Sequential replacements in a minibinder against elongation factor P hydroxylase

The target was elongation factor P hydroxylase from Gammaproteobacteria, in a sequence that may represent only one domain of the protein.

Target sequence: MSEIDKLKQIKTLFDDLFMPSLNTCLVYGAEEPFYKAADAHHPAQIMSRHDYLSSALHEIAHWCIAGKQRRLQDDFGYWYEPDGRSNQQQALFEQVEVKPQAVEWALAIACCHRFHLSADNLGQQAKPSESFHQAVVAQLQEYWHNGLPERAQQLFEALLGVFRQGKQPLLTHQLLEQV

Starting minibinder, 70 residues: MTPEEERAALRAYERFVVLMHEPSDDPEEAARIINEAYDAARAWHAIVGPDDPEAQRALGYIERMRANLQ

Co-folded model of the target and the binder:
């Protein structure tokens, strides 16, 4: 199945789940990611970059973590980061990204998409620290065994239904090392 | 800025970022988180000055979140 075909199926699943319950839909094709809060004219829109499946899963994962009040307003930076990040600011970024990237990873596994840890820097090409990798692994294992956040769990189960015949795979050592 | 002011600004920024990533659907906990994030953004803004675009953006963002609590 092509990445484009996966995007179409994921949008259908997402919108079927969350348009009726939360007035929220997934939108591809943006130049930059953006969350547009619902208003009188349109639902809330999770806008991911271009046709990149990884961008869509990343934005969905942040939305799954976001509290109700953040979902009530436009948000240019669900993963907002200041320009020119220092090592301390990079460590902070990694700290707050543990849960969103664990959700993203679970969703990626559920739709048979390869997950990569993301270190966001502005032209410095920082690599994710080993401590970040281990923290995301631990968080993924917690979610895998005890359940994801509510919205993420709903989508995760729908993705398993479509892409994995409703079967949750085991988290093998090889899978956890390939990020 | 002095080194002490730089450290205080960094701590206020870090507190704001951490609070903004603490989700809660409980209304009282959400209000607490938003009010604390507002205090952190104000402290950050006060230290770095009115022309710092990142602190100004953060303060405007959290001010709007506080308004939505009502």
């Amino acid at each position: 199945m092509s990445e484009i075909d996966k995007l179409k199926q994921i949008k259908t699943l997402f919108d079927d789940l969350f348009m009726p319950s939360l007035n929220t839909c997934l939108v591809y094709g943006a130049e930059e990611p953006f969350y547009k809060a619902a208003d009188a004219h349109h639902p809330a829109q999770i806008m991911s970059r271009h046709d990149y499946l990884s961008s869509a899963l990343h934005e969905i994962a942040h939305w799954c973590i976001a509290g109700k009040q953040r979902r009530l307003q436009d948000d240019f930076g669900y993963w907002y980061e200041p320009d020119g990040r220092s090592n301390q600011q990079q460590a902070l970024f990694e700290q707050v990204e543990v849960k969103p990237q664990a959700v993203e990873w679970a969703l990626a596994i559920a739709c048979c998409h390869r997950f990569h840890l993301s270190a966001d820097n502005l032209g410095q090409q920082a690599k994710p620290s080993e401590s970040f990798h281990q923290a995301v692994v631990a968080q993924l294992q917690e979610y895998w065994h005890n359940g994801l956040p509510e919205r993420a769990q709903q989508l995760f189960e729908a993705l398993l239904g479509v892409f994995r015949q409703g079967k949750q795979p085991l988290l093998t050592h090889q899978l956890l090392e390939q990020v | 800025m002095t080194p002490e002011e730089e450290r205080a600004a960094l701590r206020a920024y870090e507190r704001f970022v951490v609070l903004m990533h603490e989700p809660s659907d409980d209304p009282e906990e959400a209000a607490r988180i938003i009010n604390e994030a507002y205090d952190a953004a104000r402290a950050w803004h006060a230290i770095v000055g009115p022309d710092d675009p990142e602190a100004q953006r953060a303060l405007g963002y959290i001010e709007r979140m506080r308004a939505n609590l009502q």

Every structure described here, and every statement about stronger or weaker binding, came from computation and not from experiment.

The first design carried E6D, a replacement in helix 1 of the starting binder, which served as the first incumbent. Binder Glu6 had no steady contact with the target. Entry E6D, predicted effect: about neutral for binding. The new Asp6 was modelled in a salt bridge with target Arg85. Both side chains are acidic, so the charge on offer had not changed, which may be why the added contact counted for little.

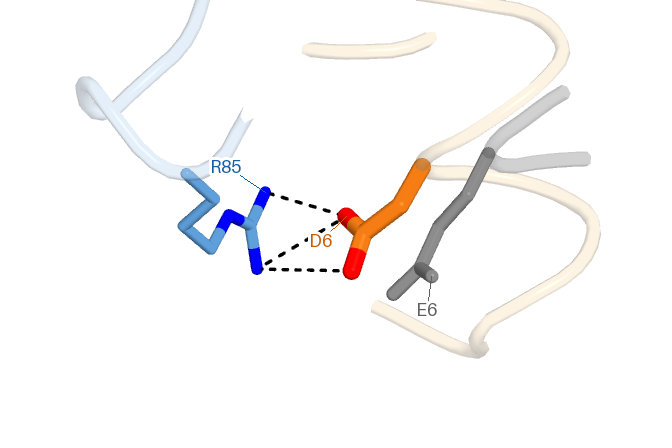
Close-up of E6D, with the old side chain in gray, the new one in orange and target residue Arg85 in blue. Dashes in these pictures mark polar contacts in a single prediction; the text follows the consensus of the predictions, so the two can differ.

The second design combined D25E, in the loop after helix 1, with M65F, in helix 3. Binder Asp25 had no steady contact, whereas binder Met65 lay against target Gln69, Arg70 and Gln73 and made a hydrogen bond to Gln73 through its backbone. After D25E and M65F together, the binder was predicted to show a loss in affinity relative to the incumbent. The model did not settle on a reliable placement for either new side chain. A rigid phenylalanine may fit the polar surface around Gln69 and Gln73 less well than flexible methionine, but the pair was tested together and the blame cannot be assigned.

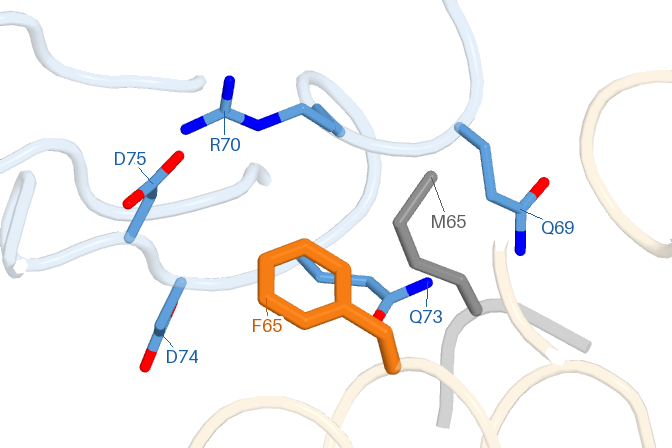
Close-up of M65F, with target residues Gln69, Arg70, Gln73, Asp74 and Asp75.

The next design carried E54T, at a position in helix 3 where binder Glu54 made only slight contact with target Tyr80. Relative to the incumbent, E54T was predicted to leave complex formation with the target essentially unaffected. Thr54 rested on target Trp79, and binder Met20 also gained a contact with that tryptophan. The small side chain probably offered too little surface for the exchange to matter.

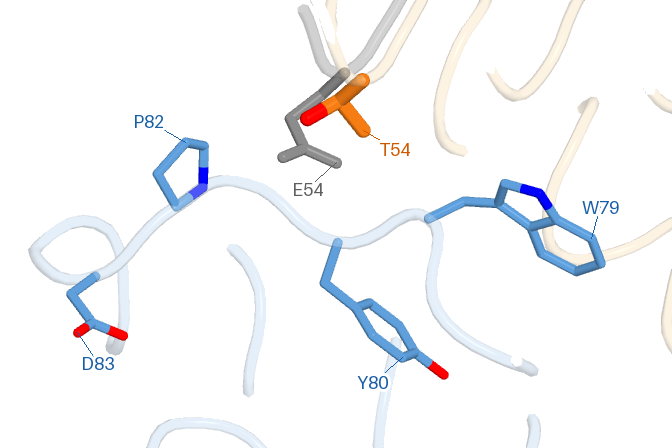
Close-up of E54T, with target residues Trp79, Tyr80, Pro82 and Asp83.

D25Y then returned to the loop after helix 1, with the incumbent's Asp25 still free of steady contacts. The D25Y variant was expected to bind the target less tightly than the incumbent. Tyr25 found no steady partner either. Elsewhere, binder Arg64 gained a hydrogen bond to target Gln73 while the backbone hydrogen bond from binder Met65 to the same residue disappeared. These contacts do not clearly explain the loss; exchanging an acidic side chain for a large aromatic one that gained no partner may have carried a cost.

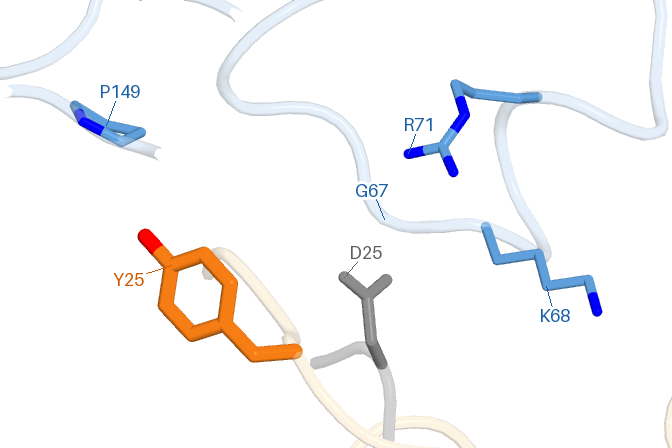
Close-up of D25Y, with target residues Gly67, Lys68, Arg71 and Pro149.

The following design paired H21N, near the end of helix 1, with E54S in helix 3. Binder His21 packed against target Val96, and binder Glu54 only grazed Tyr80. The predicted affinity of the H21N and E54S variant, set against the incumbent, came out about even. Asn21 kept the contact with Val96, and Ser54 made marginal contact with target Trp79 and Pro82. The preserved contact at position 21 may account for the small overall effect, although the two replacements were not separated.

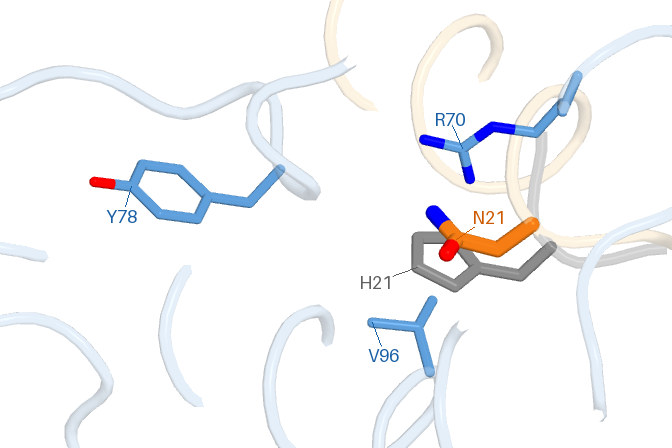
Close-up of H21N, with target residues Arg70, Tyr78 and Val96.

Helix 3 was changed twice in the next design, by E54L and R57M. Glu54 still had its slight contact with target Tyr80, and binder Arg57 had no steady partner. Entry E54L with R57M, predicted effect: about neutral for binding. Leu54 now lay against target Trp79, Tyr80 and Glu81, and Met57 also reached Trp79. The extra nonpolar contact may have been offset by the loss of two charged groups, one acidic and one basic, but the contacts alone do not settle the matter.

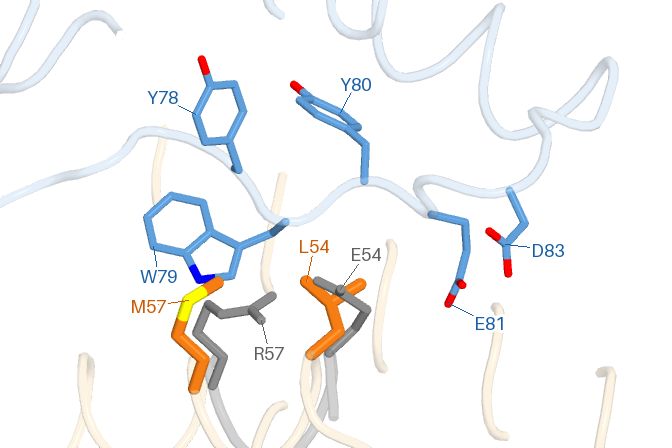
Close-up of E54L and R57M, with target residues Tyr78, Trp79, Tyr80, Glu81 and Asp83.

V17A shortened a side chain in the middle of helix 1, where binder Val17 packed against target Leu92. After V17A, the binder was predicted to show a loss in affinity relative to the incumbent. The model gave no dependable position for Ala17 against the target. Alanine is nonpolar like valine but smaller, so the likeliest reason is that it left part of the contact with Leu92 unfilled.

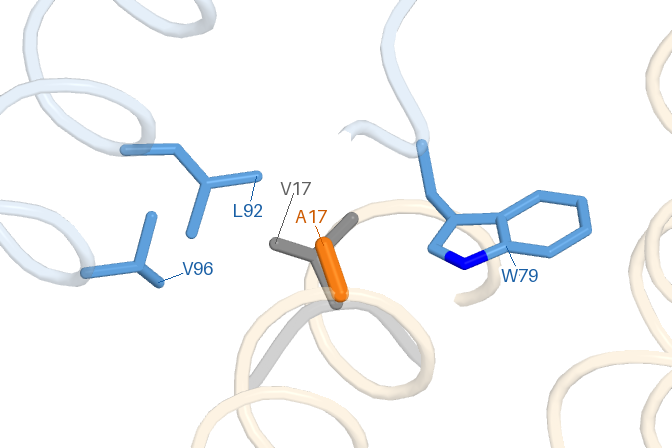
Close-up of V17A, with target residues Trp79, Leu92 and Val96.

Y61E replaced an aromatic residue in helix 3. Binder Tyr61 packed on target Gln73, hydrogen-bonded to it through its backbone, and made a further hydrogen bond to target Asp75. Relative to the incumbent, Y61E was predicted to leave complex formation with the target roughly unaffected. Glu61 lost all of those contacts and lay against target Tyr78 instead, and the backbone hydrogen bond from binder Met65 to Gln73 was lost as well. The new contact with Tyr78 may have compensated in part, though the list of contacts would have suggested a poorer result.

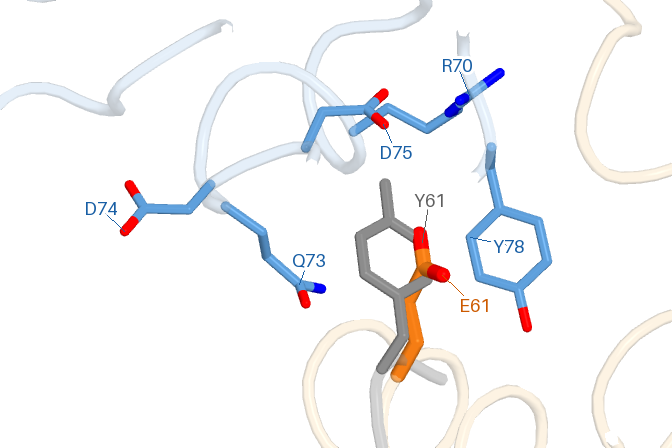
Close-up of Y61E, with target residues Arg70, Gln73, Asp74, Asp75 and Tyr78.

The next design joined A9K, in helix 1, to S24D, in the loop that follows it. Neither binder Ala9 nor binder Ser24 had a steady contact with the target. The variant with A9K and S24D was expected to bind the target more tightly than the incumbent, and it became the new incumbent. Lys9 still touched nothing steadily, whereas Asp24 packed on target Gly67 and its side chain hydrogen-bonded to the backbone of target Lys68. Binder Arg64 gained a hydrogen bond to target Gln73, while binder Pro23 lost its contact with Ile65 and Met65 its backbone hydrogen bond. A negative charge suits a stretch of target that includes Lys68, Arg70 and Arg71, which makes S24D the likelier contributor, but the two replacements were never tested apart.

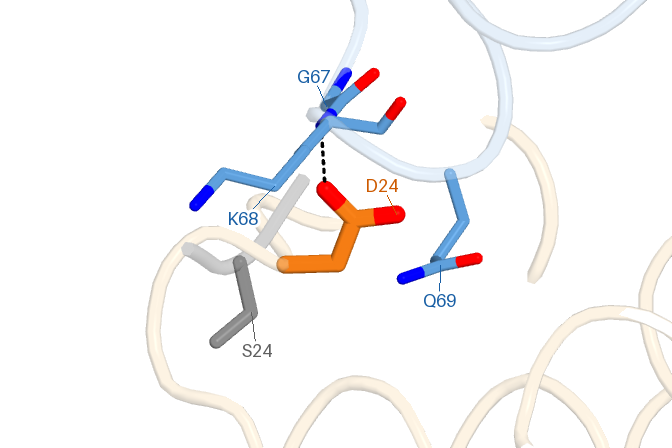
Close-up of S24D, with target residues Gly67, Lys68 and Gln69.

E14N was made on this updated incumbent, in helix 1, where binder Glu14 packed on target Leu92. The predicted affinity of the E14N variant, set against the incumbent, came out about even. Asn14 made only light contact with target Gln88 and Leu92, and binder His21 gained a contact with Tyr78. Asparagine is shorter than glutamate but also polar, and that similarity may be why the change was tolerated.

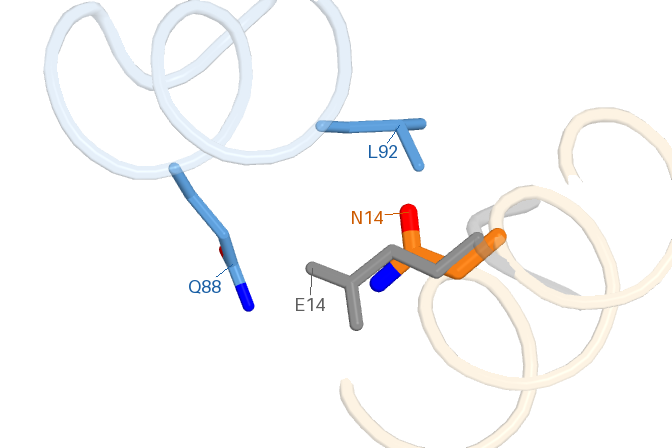
Close-up of E14N, with target residues Gln88 and Leu92.

V17R brought a long, charged side chain to the position where binder Val17 packed on target Leu92. Entry V17R, predicted effect: strongly unfavorable for binding. No trustworthy placement emerged for Arg17. A positive charge is poorly matched to a nonpolar neighbor such as Leu92, and arginine is also much bulkier than valine; either property could have contributed.

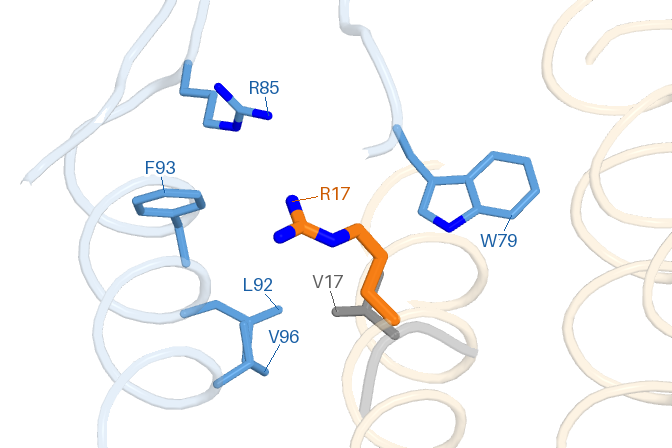
Close-up of V17R, with target residues Trp79, Arg85, Leu92, Phe93 and Val96.

Y61S revisited helix 3. In the incumbent, binder Tyr61 packed on target Gln73 and Trp79 and kept its backbone hydrogen bond to Gln73. After Y61S, the binder was predicted to show a loss in affinity relative to the incumbent. Ser61 retained the backbone hydrogen bond and added another to Gln73, but no longer packed on Trp79. The small polar side chain probably could not replace the aromatic surface that tyrosine had offered.

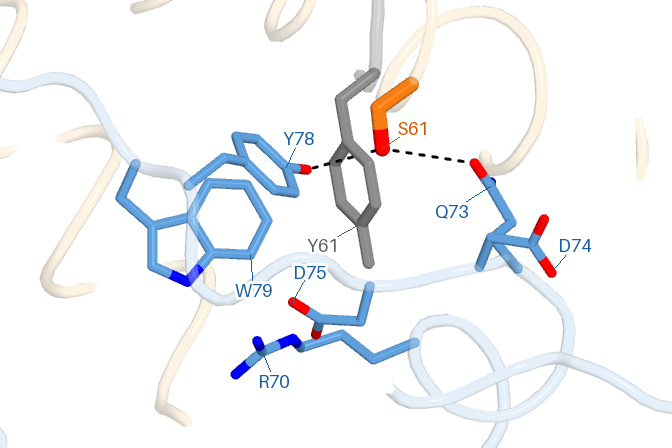
Close-up of Y61S, with target residues Arg70, Gln73, Asp74, Asp75, Tyr78 and Trp79.

E14Y placed an aromatic residue in helix 1 where binder Glu14 packed on target Leu92. Relative to the incumbent, E14Y was predicted to disfavor complex formation with the target. Tyr14 still packed on Leu92, so the contacts do not explain the decline. The bulk of the tyrosine may have been hard to accommodate, since the smaller, polar asparagine had been tolerated here.

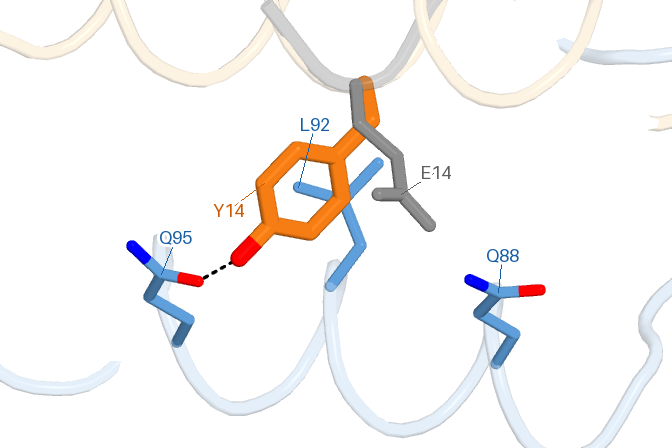
Close-up of E14Y, with target residues Gln88, Leu92 and Gln95.

The next design combined Y61Q and R64F, both in helix 3. Binder Tyr61 had the contacts with target Gln73 and Trp79 already described, and binder Arg64 hydrogen-bonded to Gln73. The Y61Q and R64F variant was expected to bind the target less tightly than the incumbent. Gln61 kept the backbone hydrogen bond to Gln73 and gained one to target Tyr80, while Phe64 packed on target Leu72 and Gln73. Binder Tyr13, His21 and Asn68 also picked up contacts, with Tyr80, Tyr78 and Leu72 respectively. The loss of packing on Trp79 may have outweighed these gains, but the effects of the two replacements cannot be divided.

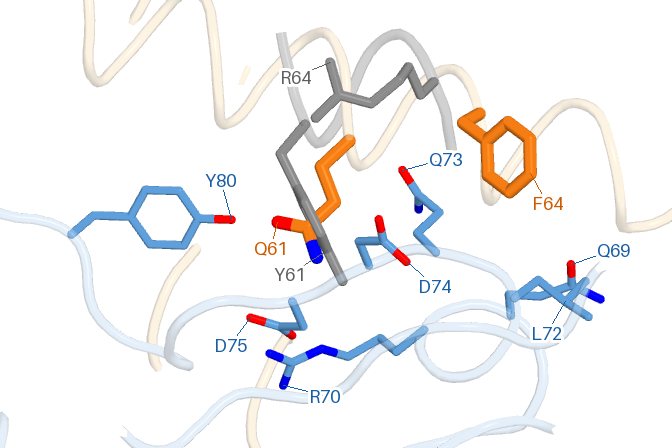
Close-up of Y61Q and R64F, with target residues Gln69, Arg70, Leu72, Gln73, Asp74, Asp75 and Tyr80.

I34L exchanged one nonpolar side chain for another of the same size in helix 2, where binder Ile34 packed on target Gln69. The predicted affinity of the I34L variant, set against the incumbent, came out far behind. Leu34 had no steady contact with the target. The two residues differ in where they branch, so shape is the probable cause, although the loss of a single contact seems a thin explanation for so large a drop.

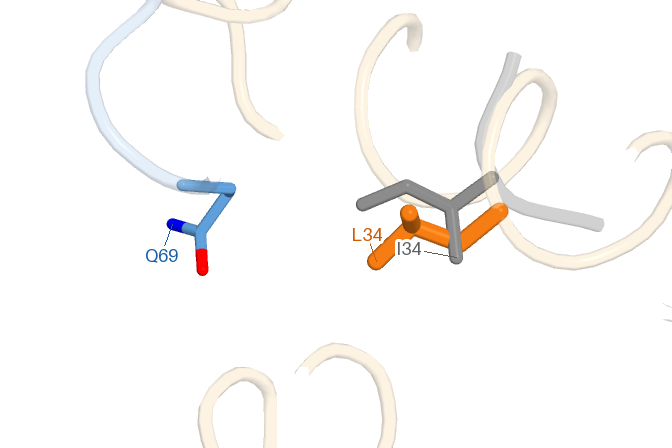
Close-up of I34L, with target residue Gln69.

A12F introduced an aromatic residue into helix 1, where binder Ala12 had no steady contact. Entry A12F, predicted effect: favorable for binding, and the variant became the incumbent. Phe12 packed on target Trp79, and the modelled binder shifted on the target. Binder Phe16 gained contacts with Tyr80 and Val96, and Met20 gained one with Val96, while Tyr13 lost Leu92 and Arg64 lost its hydrogen bond to Gln73. Added aromatic surface against Trp79 is the plainest reason, but the shift means that the benefit may have come partly from elsewhere.

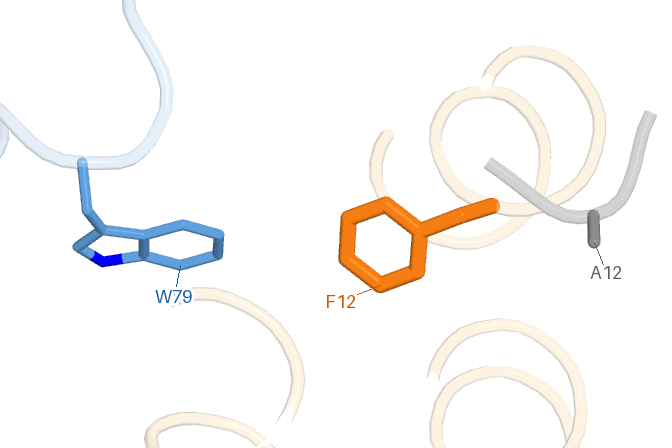
Close-up of A12F, with target residue Trp79.

F16W enlarged an aromatic side chain one helical turn further along, where binder Phe16 now packed on target Trp79, Tyr80 and Val96. After F16W, the binder was predicted to show a gain in affinity over the incumbent, which it replaced. Trp16 kept all three contacts and added target Phe93. The larger aromatic surface probably suited this largely aromatic and nonpolar group of residues.

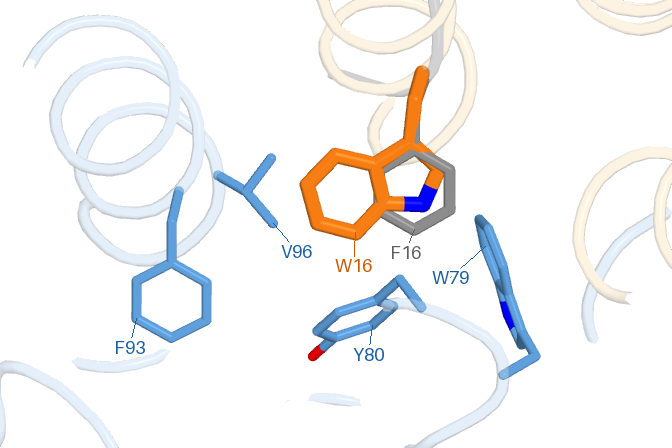
Close-up of F16W, with target residues Trp79, Tyr80, Phe93 and Val96.

This last variant was the best design overall. It carried A9K, S24D, A12F and F16W, and was predicted to be far better than the starting binder.

Final sequence: MTPEEERAKLRFYERWVVLMHEPDDDPEEAARIINEAYDAARAWHAIVGPDDPEAQRALGYIERMRANLQ

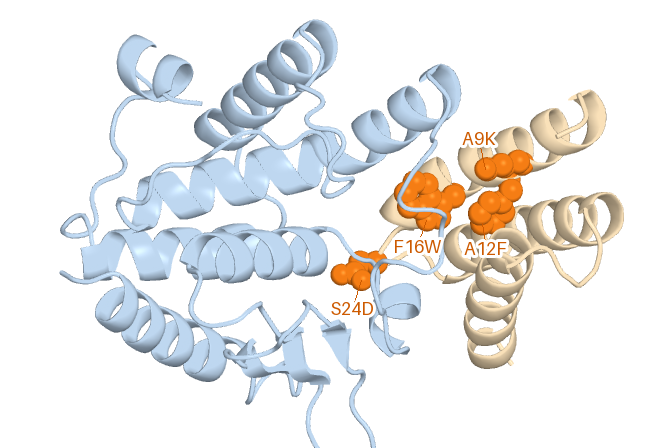
The whole final complex, with the target in pale blue, the binder in pale orange and the side chains that differ from the start as orange spheres.

Taken together, the predictions favored a binder that presents broad aromatic side chains from helix 1 to target Trp79, Tyr80, Phe93 and Val96. Phenylalanine at position 12 and tryptophan at position 16 filled that role. Position 17, facing Leu92 and Val96 in the final model, called for a nonpolar side chain of about valine's size: alanine was predicted to be worse and arginine much worse. Position 34 favored isoleucine over leucine, even though both are nonpolar.

Around Lys68, Arg70 and Arg71, the target appeared to want an acid. In the final model, binder Asp24 formed salt bridges with target Arg71 and Arg151, though its benefit was never separated from that of A9K. At position 61, tyrosine was the safest choice because it packed on Gln73 and Trp79. Serine was predicted to be worse, as was glutamine when paired with R64F, yet glutamate had come out about even in the earlier incumbent. Methionine at position 65 is best kept, with the reservation that phenylalanine was tried only alongside D25E.

Position 14 tolerated asparagine but not tyrosine, and position 54 accepted several side chains with little predicted change. The predictions advise against charge or lost volume at position 17, against bulky aromatics at positions 14 and 25, and against judging a replacement by its new contacts alone, since several designs gained contacts without any predicted gain in affinity.